Biochemist: The target is the enterocin A immunity protein from Enterococcus: MSEEKKEIVESLVALKDSLSKIEYVDRQEIQKLIDDTIIEIQDARCEGIKISVALSKVIEKMNRSLAFNGLKLDRQTSLIWDHLKDLYDKSKRSERTAVSILKGLWGMNS

The starting minibinder is: SNETQRRLQELKAQLVATDDRETKRRIAAEMIELQKRGVKEMLRALGRPNPLLEDVVIFFEHQLDKAENDDDAVDEVADTQKRIMGV

Predicted starting complex, target first:
Amino acid sequence: MSEEKKEIVESLVALKDSLSKIEYVDRQEIQKLIDDTIIEIQDARCEGIKISVALSKVIEKMNRSLAFNGLKLDRQTSLIWDHLKDLYDKSKRSERTAVSILKGLWGMNS
Amino acid sequence: SNETQRRLQELKAQLVATDDRETKRRIAAEMIELQKRGVKEMLRALGRPNPLLEDVVIFFEHQLDKAENDDDAVDEVADTQKRIMGV
Repeated sequence: MSEEKKEIVESLVALKDSLSKIEYVDRQEIQKLIDDTIIEIQDARCEGIKISVALSKVIEKMNRSLAFNGLKLDRQTSLIWDHLKDLYDKSKRSERTAVSILKGLWGMNS
Repeated sequence: SNETQRRLQELKAQLVATDDRETKRRIAAEMIELQKRGVKEMLRALGRPNPLLEDVVIFFEHQLDKAENDDDAVDEVADTQKRIMGV
């Protein structure tokens, strides 16, 4: 498993564990999504853009929970969350490549 | 190919002109389907796997899924199409 995938899986495990200490109405839903995402990322076929696609589900659920559903993080969980967001941003290199290819195909031809 | 490019330019103009979420969803989805079809035709013509173009297809499939299943993602999906088309 690539170093990138190892770091992402480790961060997802840490986030899941730290969330167990937090009072939040949909905590278990987030933890299940994290578990499912770990399984998806550990699959050997999960490479390239599939990594960021898989991770985006957790990122989006966390963002909505923090912004609109009352989730509040303690300091430890907030640090883990910040690190996971950084890993997600780095994983989007494949998406940026896809957009660049598409710009070359369609966006500059007229 | 010329017909695809012309249709994409028409859809781009419509996408820029609309504020309605459901209209954005429909236009962005049609743009994505047209582009995805074109990339699949390129893959077929190459006659060998191409990981970069395969990733583009996966990217499009994910973008379509977001637009259909997450109302809050529609603006992001539409903005991505605008970026691709040089808006």

Structural biologist: All structures and outcomes here are computed predictions, with no experimental confirmation.

Biochemist: What does methionine in place of the binder's Leu8 do?

Structural biologist: Leu8, in helix 1, rests against the target's Trp106. The design ranks worse than the start. It has no reliable pose, so I can only suggest that branched leucine fits the ring better.

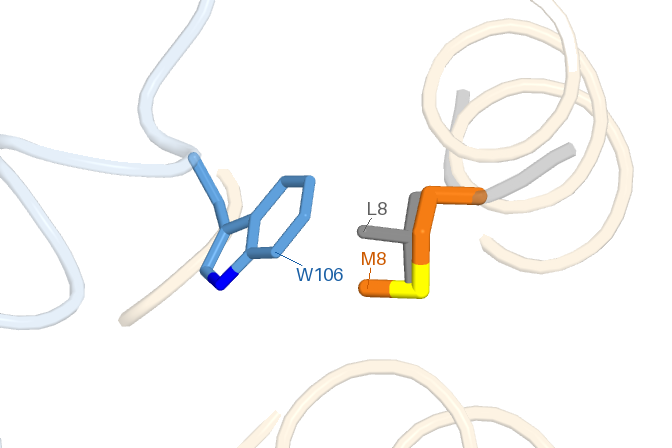
Methionine (orange) in place of Leu8 (gray), with the target's Trp106 in blue. Here and below, any dashes link polar atoms that lie close in one sampled model; only those that persist from model to model count as bonds in the text.

Biochemist: And aspartate in place of Leu53, alanine in place of Arg83 and lysine in place of Ile84?

Structural biologist: Leu53, in helix 3, grazes the target's Ile101. In helix 4, Arg83 brushes target Val99 and Lys103, and Ile84 meets target Leu102. This underperforms in silico, with no dependable placement. New charges beside hydrophobic residues may be responsible.

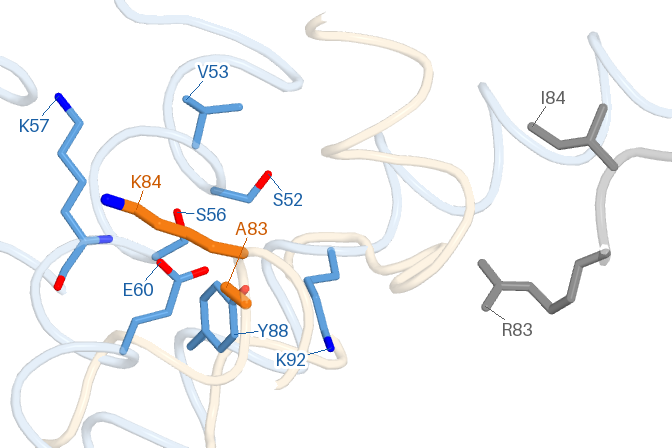
Swaps to Lys84 and Ala83 overlaid on the earlier pose, with target Ser52, Val53, Ser56, Lys57 and Glu60.

Biochemist: Threonine in place of Gln5?

Structural biologist: Gln5, in helix 1, lies on target Trp106. The ranking hardly moves, so the start remains the current lead. Threonine hydrogen-bonds to target Asn109 instead, while binder Asp70 loses its salt bridge to target Arg64, perhaps an even trade.

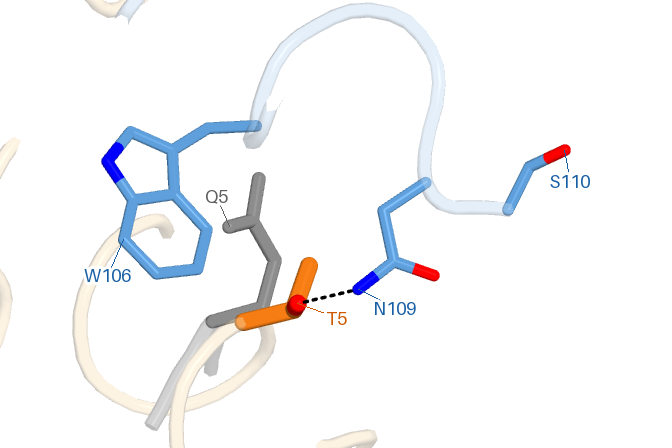
Threonine in place of Gln5, with target Trp106, Asn109 and Ser110.

Biochemist: In helix 3, what about valine in place of Asp55, methionine in place of Val56 and glutamine in place of Ile58?

Structural biologist: Asp55 touches the target's Ile49, Val56 sits against its Ala98, Ile101 and Leu102, and Ile58 covers its Ile49 and Lys50. This is expected to be a weaker binder. Its pose is uncertain, but methionine may crowd a snug site.

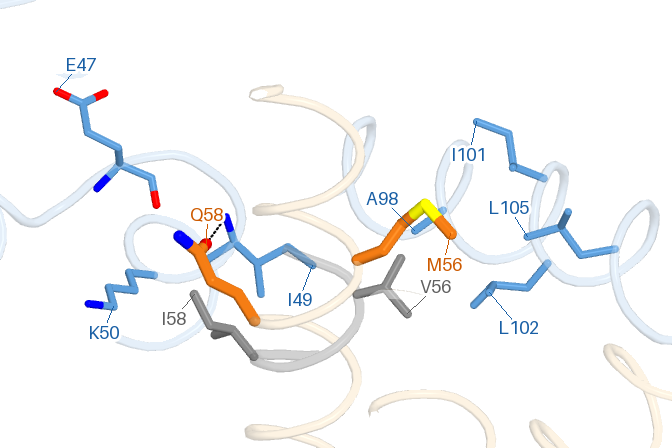
Swaps to Met56 and Gln58, with target Ile49, Lys50, Ala98, Ile101 and Leu102.

Biochemist: And just tryptophan in place of Asp55?

Structural biologist: With that neighbor of target Ile49 replaced, the modelled interface deteriorates. No clear pose emerges; the ring is possibly too bulky.

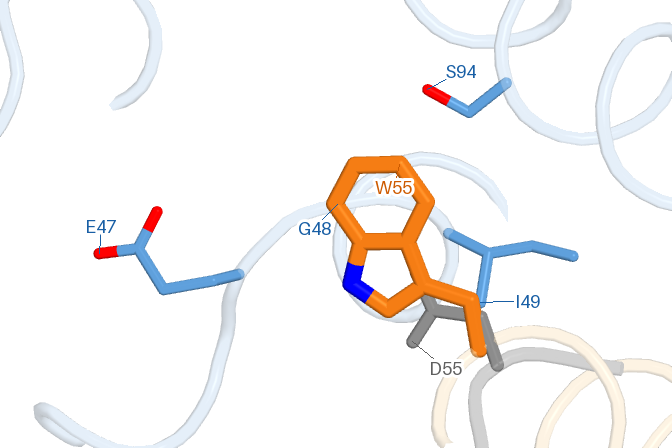
Tryptophan in place of Asp55, with target Glu47, Gly48, Ile49 and Ser94.

Biochemist: Histidine in place of Phe59, with glycine in place of Arg83?

Structural biologist: Phe59, in helix 3, nestles among target Ile49, Glu95, Ala98, Val99 and Leu102, whereas Arg83 only skims target Val99 and Lys103. The design ranks worse and cannot be placed reliably. Polar histidine may suit that largely hydrophobic site poorly, and glycine could loosen helix 4.

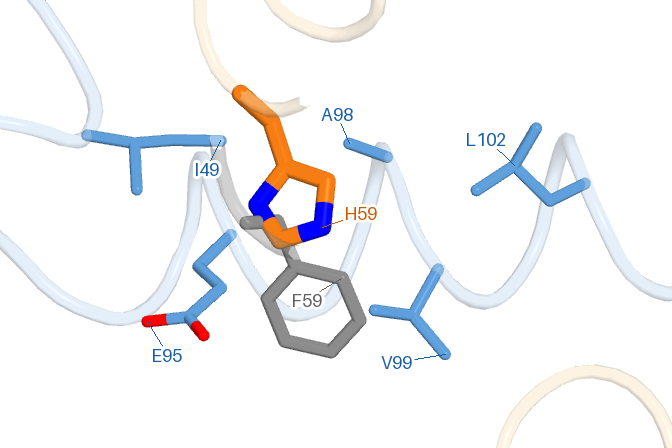
Histidine in place of Phe59, with target Ile49, Glu95, Ala98, Val99 and Leu102.

Biochemist: What about methionine in place of Gln5?

Structural biologist: The glutamine lies on target Trp106. This design outperforms the start in silico and becomes the current lead. Met5 keeps that contact, although binder Leu8 loses its own. A flexible, sulfur-containing chain plausibly suits the aromatic ring.

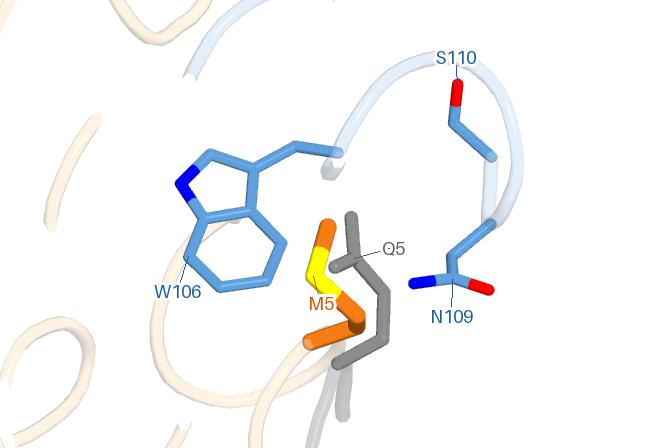
Methionine in place of Gln5, with target Trp106, Asn109 and Ser110.

Biochemist: Arginine in place of Leu52, lysine in place of Ile58 and tyrosine in place of Phe60?

Structural biologist: These helix 3 residues contact the target at Ile101, at Ile49 and Lys50, and at Leu102, respectively. The design underperforms the current lead in silico. Its pose is unresolved, but burying polar groups could be costly, and target Lys50 might repel the new lysine.

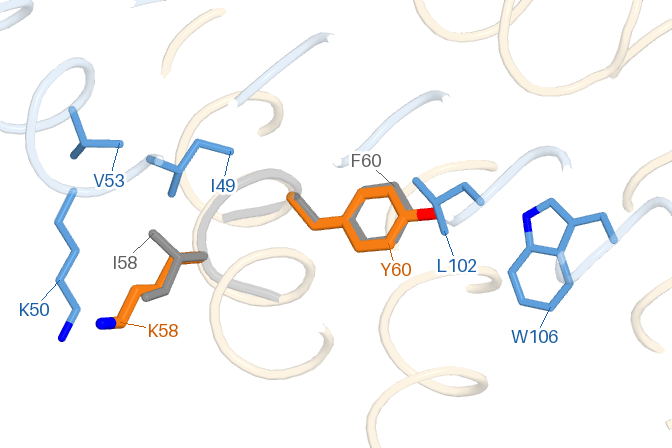
Swaps to Tyr60 and Lys58 overlaid on the earlier pose, with target Ile49, Lys50, Val53, Leu102 and Trp106.

Biochemist: Methionine in place of Gln35, tryptophan in place of Leu53 and proline in place of Asp55?

Structural biologist: Gln35, in helix 2, lies against target Trp106 and hydrogen-bonds to it. Leu53 grazes the target's Ile101 and Leu105, and Asp55 meets its Ile49. This ranks far worse, without a trustworthy pose. Proline may disrupt helix 3, though its effect isn't isolated.

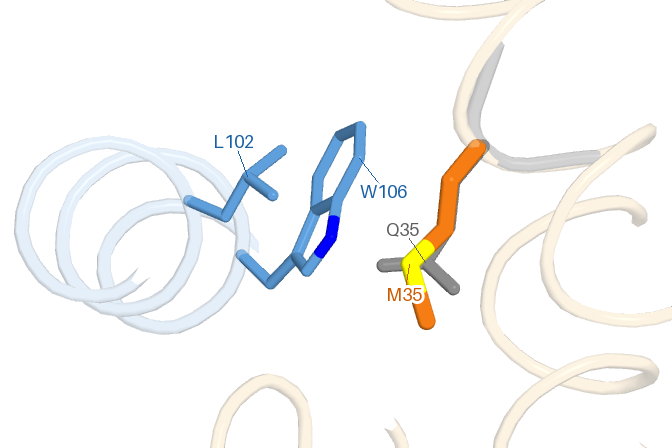
The swap to Met35 overlaid on the earlier pose, with target Leu102 and Trp106.

Biochemist: How about arginine in place of Lys66 and histidine in place of Arg83?

Structural biologist: Lys66, in helix 3, scarcely reaches the target's Glu60, and Arg83 skims its Val99 and Lys103. The modelled interface improves, and both swaps join the current lead. Arg66 forms a salt bridge with Glu60, perhaps through its longer reach, while His83's contacts stay light. Either swap could contribute.

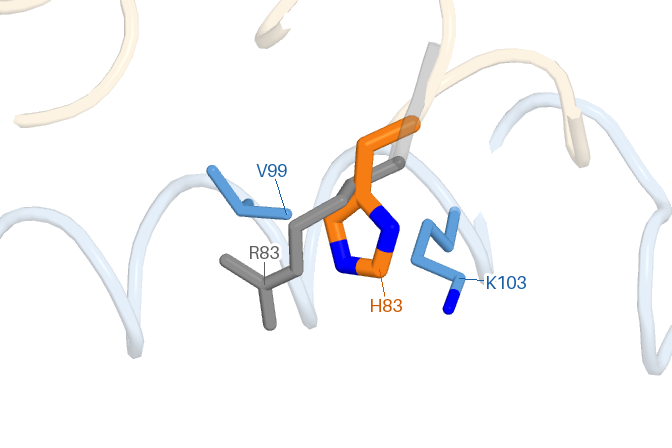
Histidine in place of Arg83, with target Val99 and Lys103.

Biochemist: Asparagine in place of Asp55, with methionine in place of Thr80?

Structural biologist: Asp55 rests on the target's Ile49, and Thr80, in helix 4, brushes its Val99. The result is expected to be a weaker binder. Asn55 stays on Ile49, Met80 presses on Val99, and His83 hydrogen-bonds to target Lys103. However, binder Arg66 loses its salt bridge and Ile84 its contact with Val99, which may outweigh those gains.

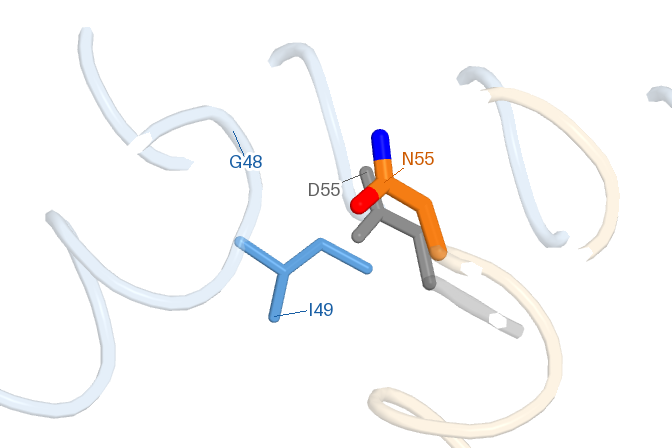
Asparagine in place of Asp55, with target Gly48 and Ile49.

Biochemist: Glutamate in place of Asp72?

Structural biologist: Asp72, in helix 4, has no consistent target contact. This design ranks better and becomes the current lead. Glu72 just reaches target Arg64, so the extra length may bring opposite charges closer.

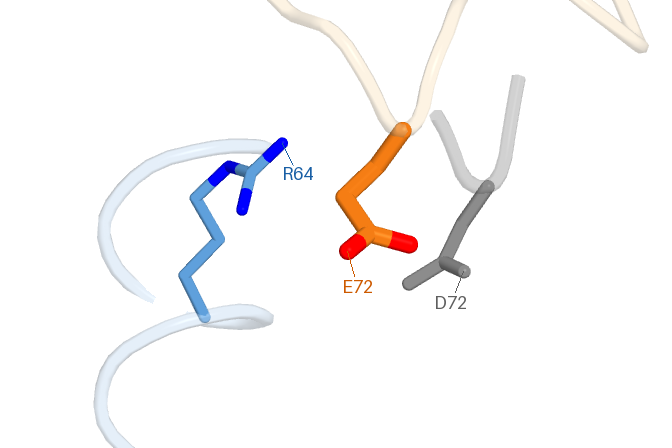
Glutamate in place of Asp72, with target Arg64.

Biochemist: What happens with glutamine back in place of Met5?

Structural biologist: Met5 sits on target Trp106, and the reversal underperforms in silico. Gln5 touches that tryptophan and hydrogen-bonds to its backbone. Binder Thr4 and Leu8 also gain contact with it, while Met42 loses contact. These shifts don't clearly explain the result.

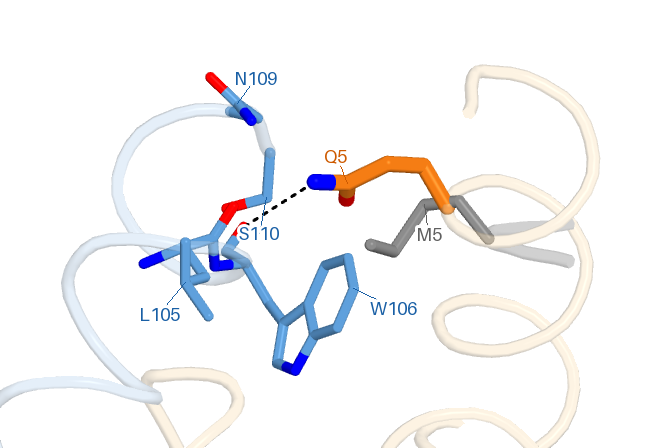
Glutamine in place of Met5, with target Leu105, Trp106, Asn109 and Ser110.

Biochemist: And aspartate in place of Val39, with leucine in place of both Val56 and Phe59?

Structural biologist: Val39, in helix 2, lightly contacts the target's Leu102, Leu105 and Trp106. Val56 fits against its Ala98, Ile101 and Leu102, and Phe59 against its Ile49, Glu95, Ala98, Val99 and Leu102. The modelled interface deteriorates sharply, leaving no credible pose. Aspartate may bury a charge, and leucine could be too large for valine's site yet too small for phenylalanine's.

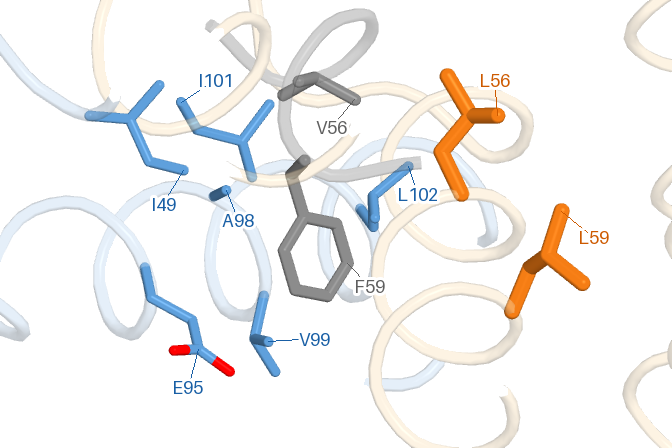
Swaps to Leu59 and Leu56 overlaid on the earlier pose, with target Ile49, Glu95, Ala98, Val99, Ile101 and Leu102.

Biochemist: Leucine in place of both Asp70 and Glu72?

Structural biologist: Asp70, in a loop, pairs with the target's Arg64 but sits near its like-charged Glu60; Glu72 grazes Arg64. The ranking is essentially unchanged, and the current lead stays. Leu70 lies against Glu60 and Arg64, and Leu72 against target Phe68. New packing and reduced repulsion may offset the lost salt bridge.

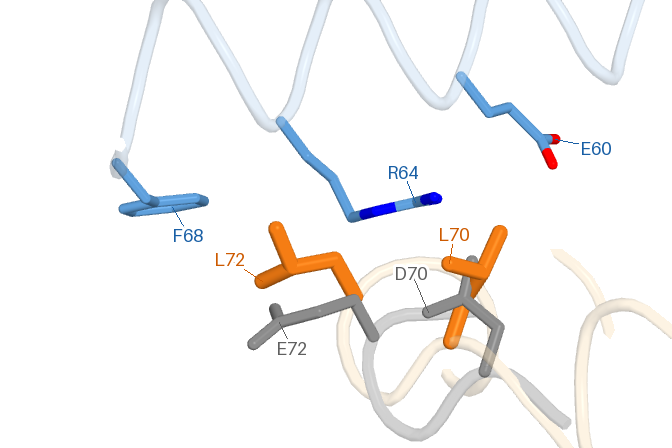
Leucine in place of Asp70 and Glu72, with target Glu60, Arg64 and Phe68.

Biochemist: Glutamine in place of Met5, leucine in place of Phe60 and asparagine in place of Asp70?

Structural biologist: Met5 rests on the target's Trp106 and Phe60 on its Leu102, while Asp70 bridges to its Arg64 close to Glu60. This design outperforms the current lead in silico and replaces it. Gln5 touches Trp106 and hydrogen-bonds to the target backbone there and at Met108. Leu60 stays on Leu102, and Asn70 hydrogen-bonds to Glu60. Elsewhere in the binder, Thr4 and Leu8 settle against Trp106 and Arg66 against Glu60, while Gln35 loses its hydrogen bond to Trp106 and Leu52 its contact with target Ile101. Since glutamine alone ranks worse, the gain probably involves the other swaps, perhaps by relieving repulsion at Glu60.

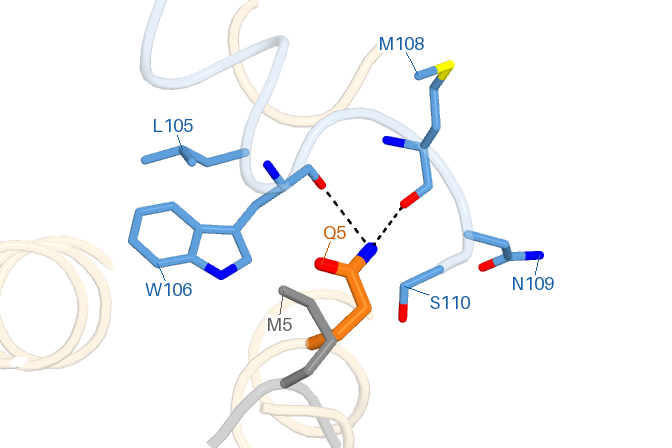
Glutamine in place of Met5, with target Leu105, Trp106, Met108, Asn109 and Ser110.

Biochemist: Which design ranks best overall?

Structural biologist: That one, and it ranks far better than the start, with a confidently predicted interface. It differs from the start at Leu60, Arg66, Asn70, Glu72 and His83, and its sequence is: SNETQRRLQELKAQLVATDDRETKRRIAAEMIELQKRGVKEMLRALGRPNPLLEDVVIFLEHQLDRAENNDEAVDEVADTQKHIMGV

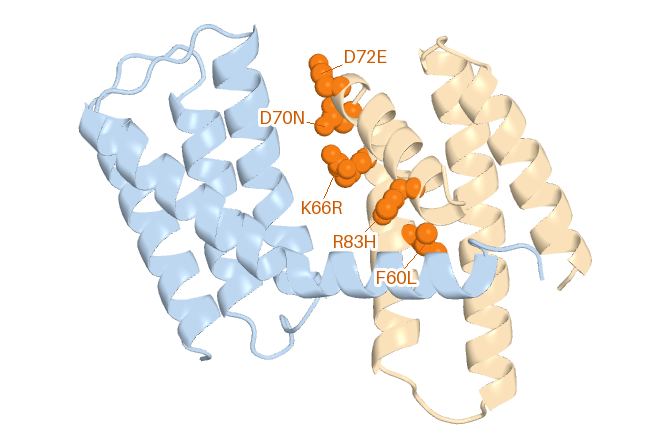
The whole final complex, with the target pale blue, the binder pale orange and side chains that differ from the start as orange spheres.

Biochemist: So what does this target want from a binder?

Structural biologist: The predictions favor a closely fitted hydrophobic face on helix 3. Small Val56, branched Ile58, aromatic Phe59 and a nonpolar residue at position 60 together cover target Ile49, Ala98, Val99, Ile101 and Leu102, helped by binder Ile84. Beside them, every design that replaces Asp55 ranks worse. Target Trp106 is surrounded by binder Thr4, Leu8, Gln35, Met42, Met85 and position 5, where methionine beats glutamine in single swaps even though the best design carries glutamine.

Around target Glu60 and Arg64, the predictions favor complementary polar side chains: arginine at binder position 66, neutral asparagine at 70 and glutamate at 72, though only the glutamate's benefit is isolated. They disfavor designs that put new charges or polar groups on the hydrophobic face, resize its snug side chains, or bring proline or glycine into the helices, with the caution that most of those swaps come in combination.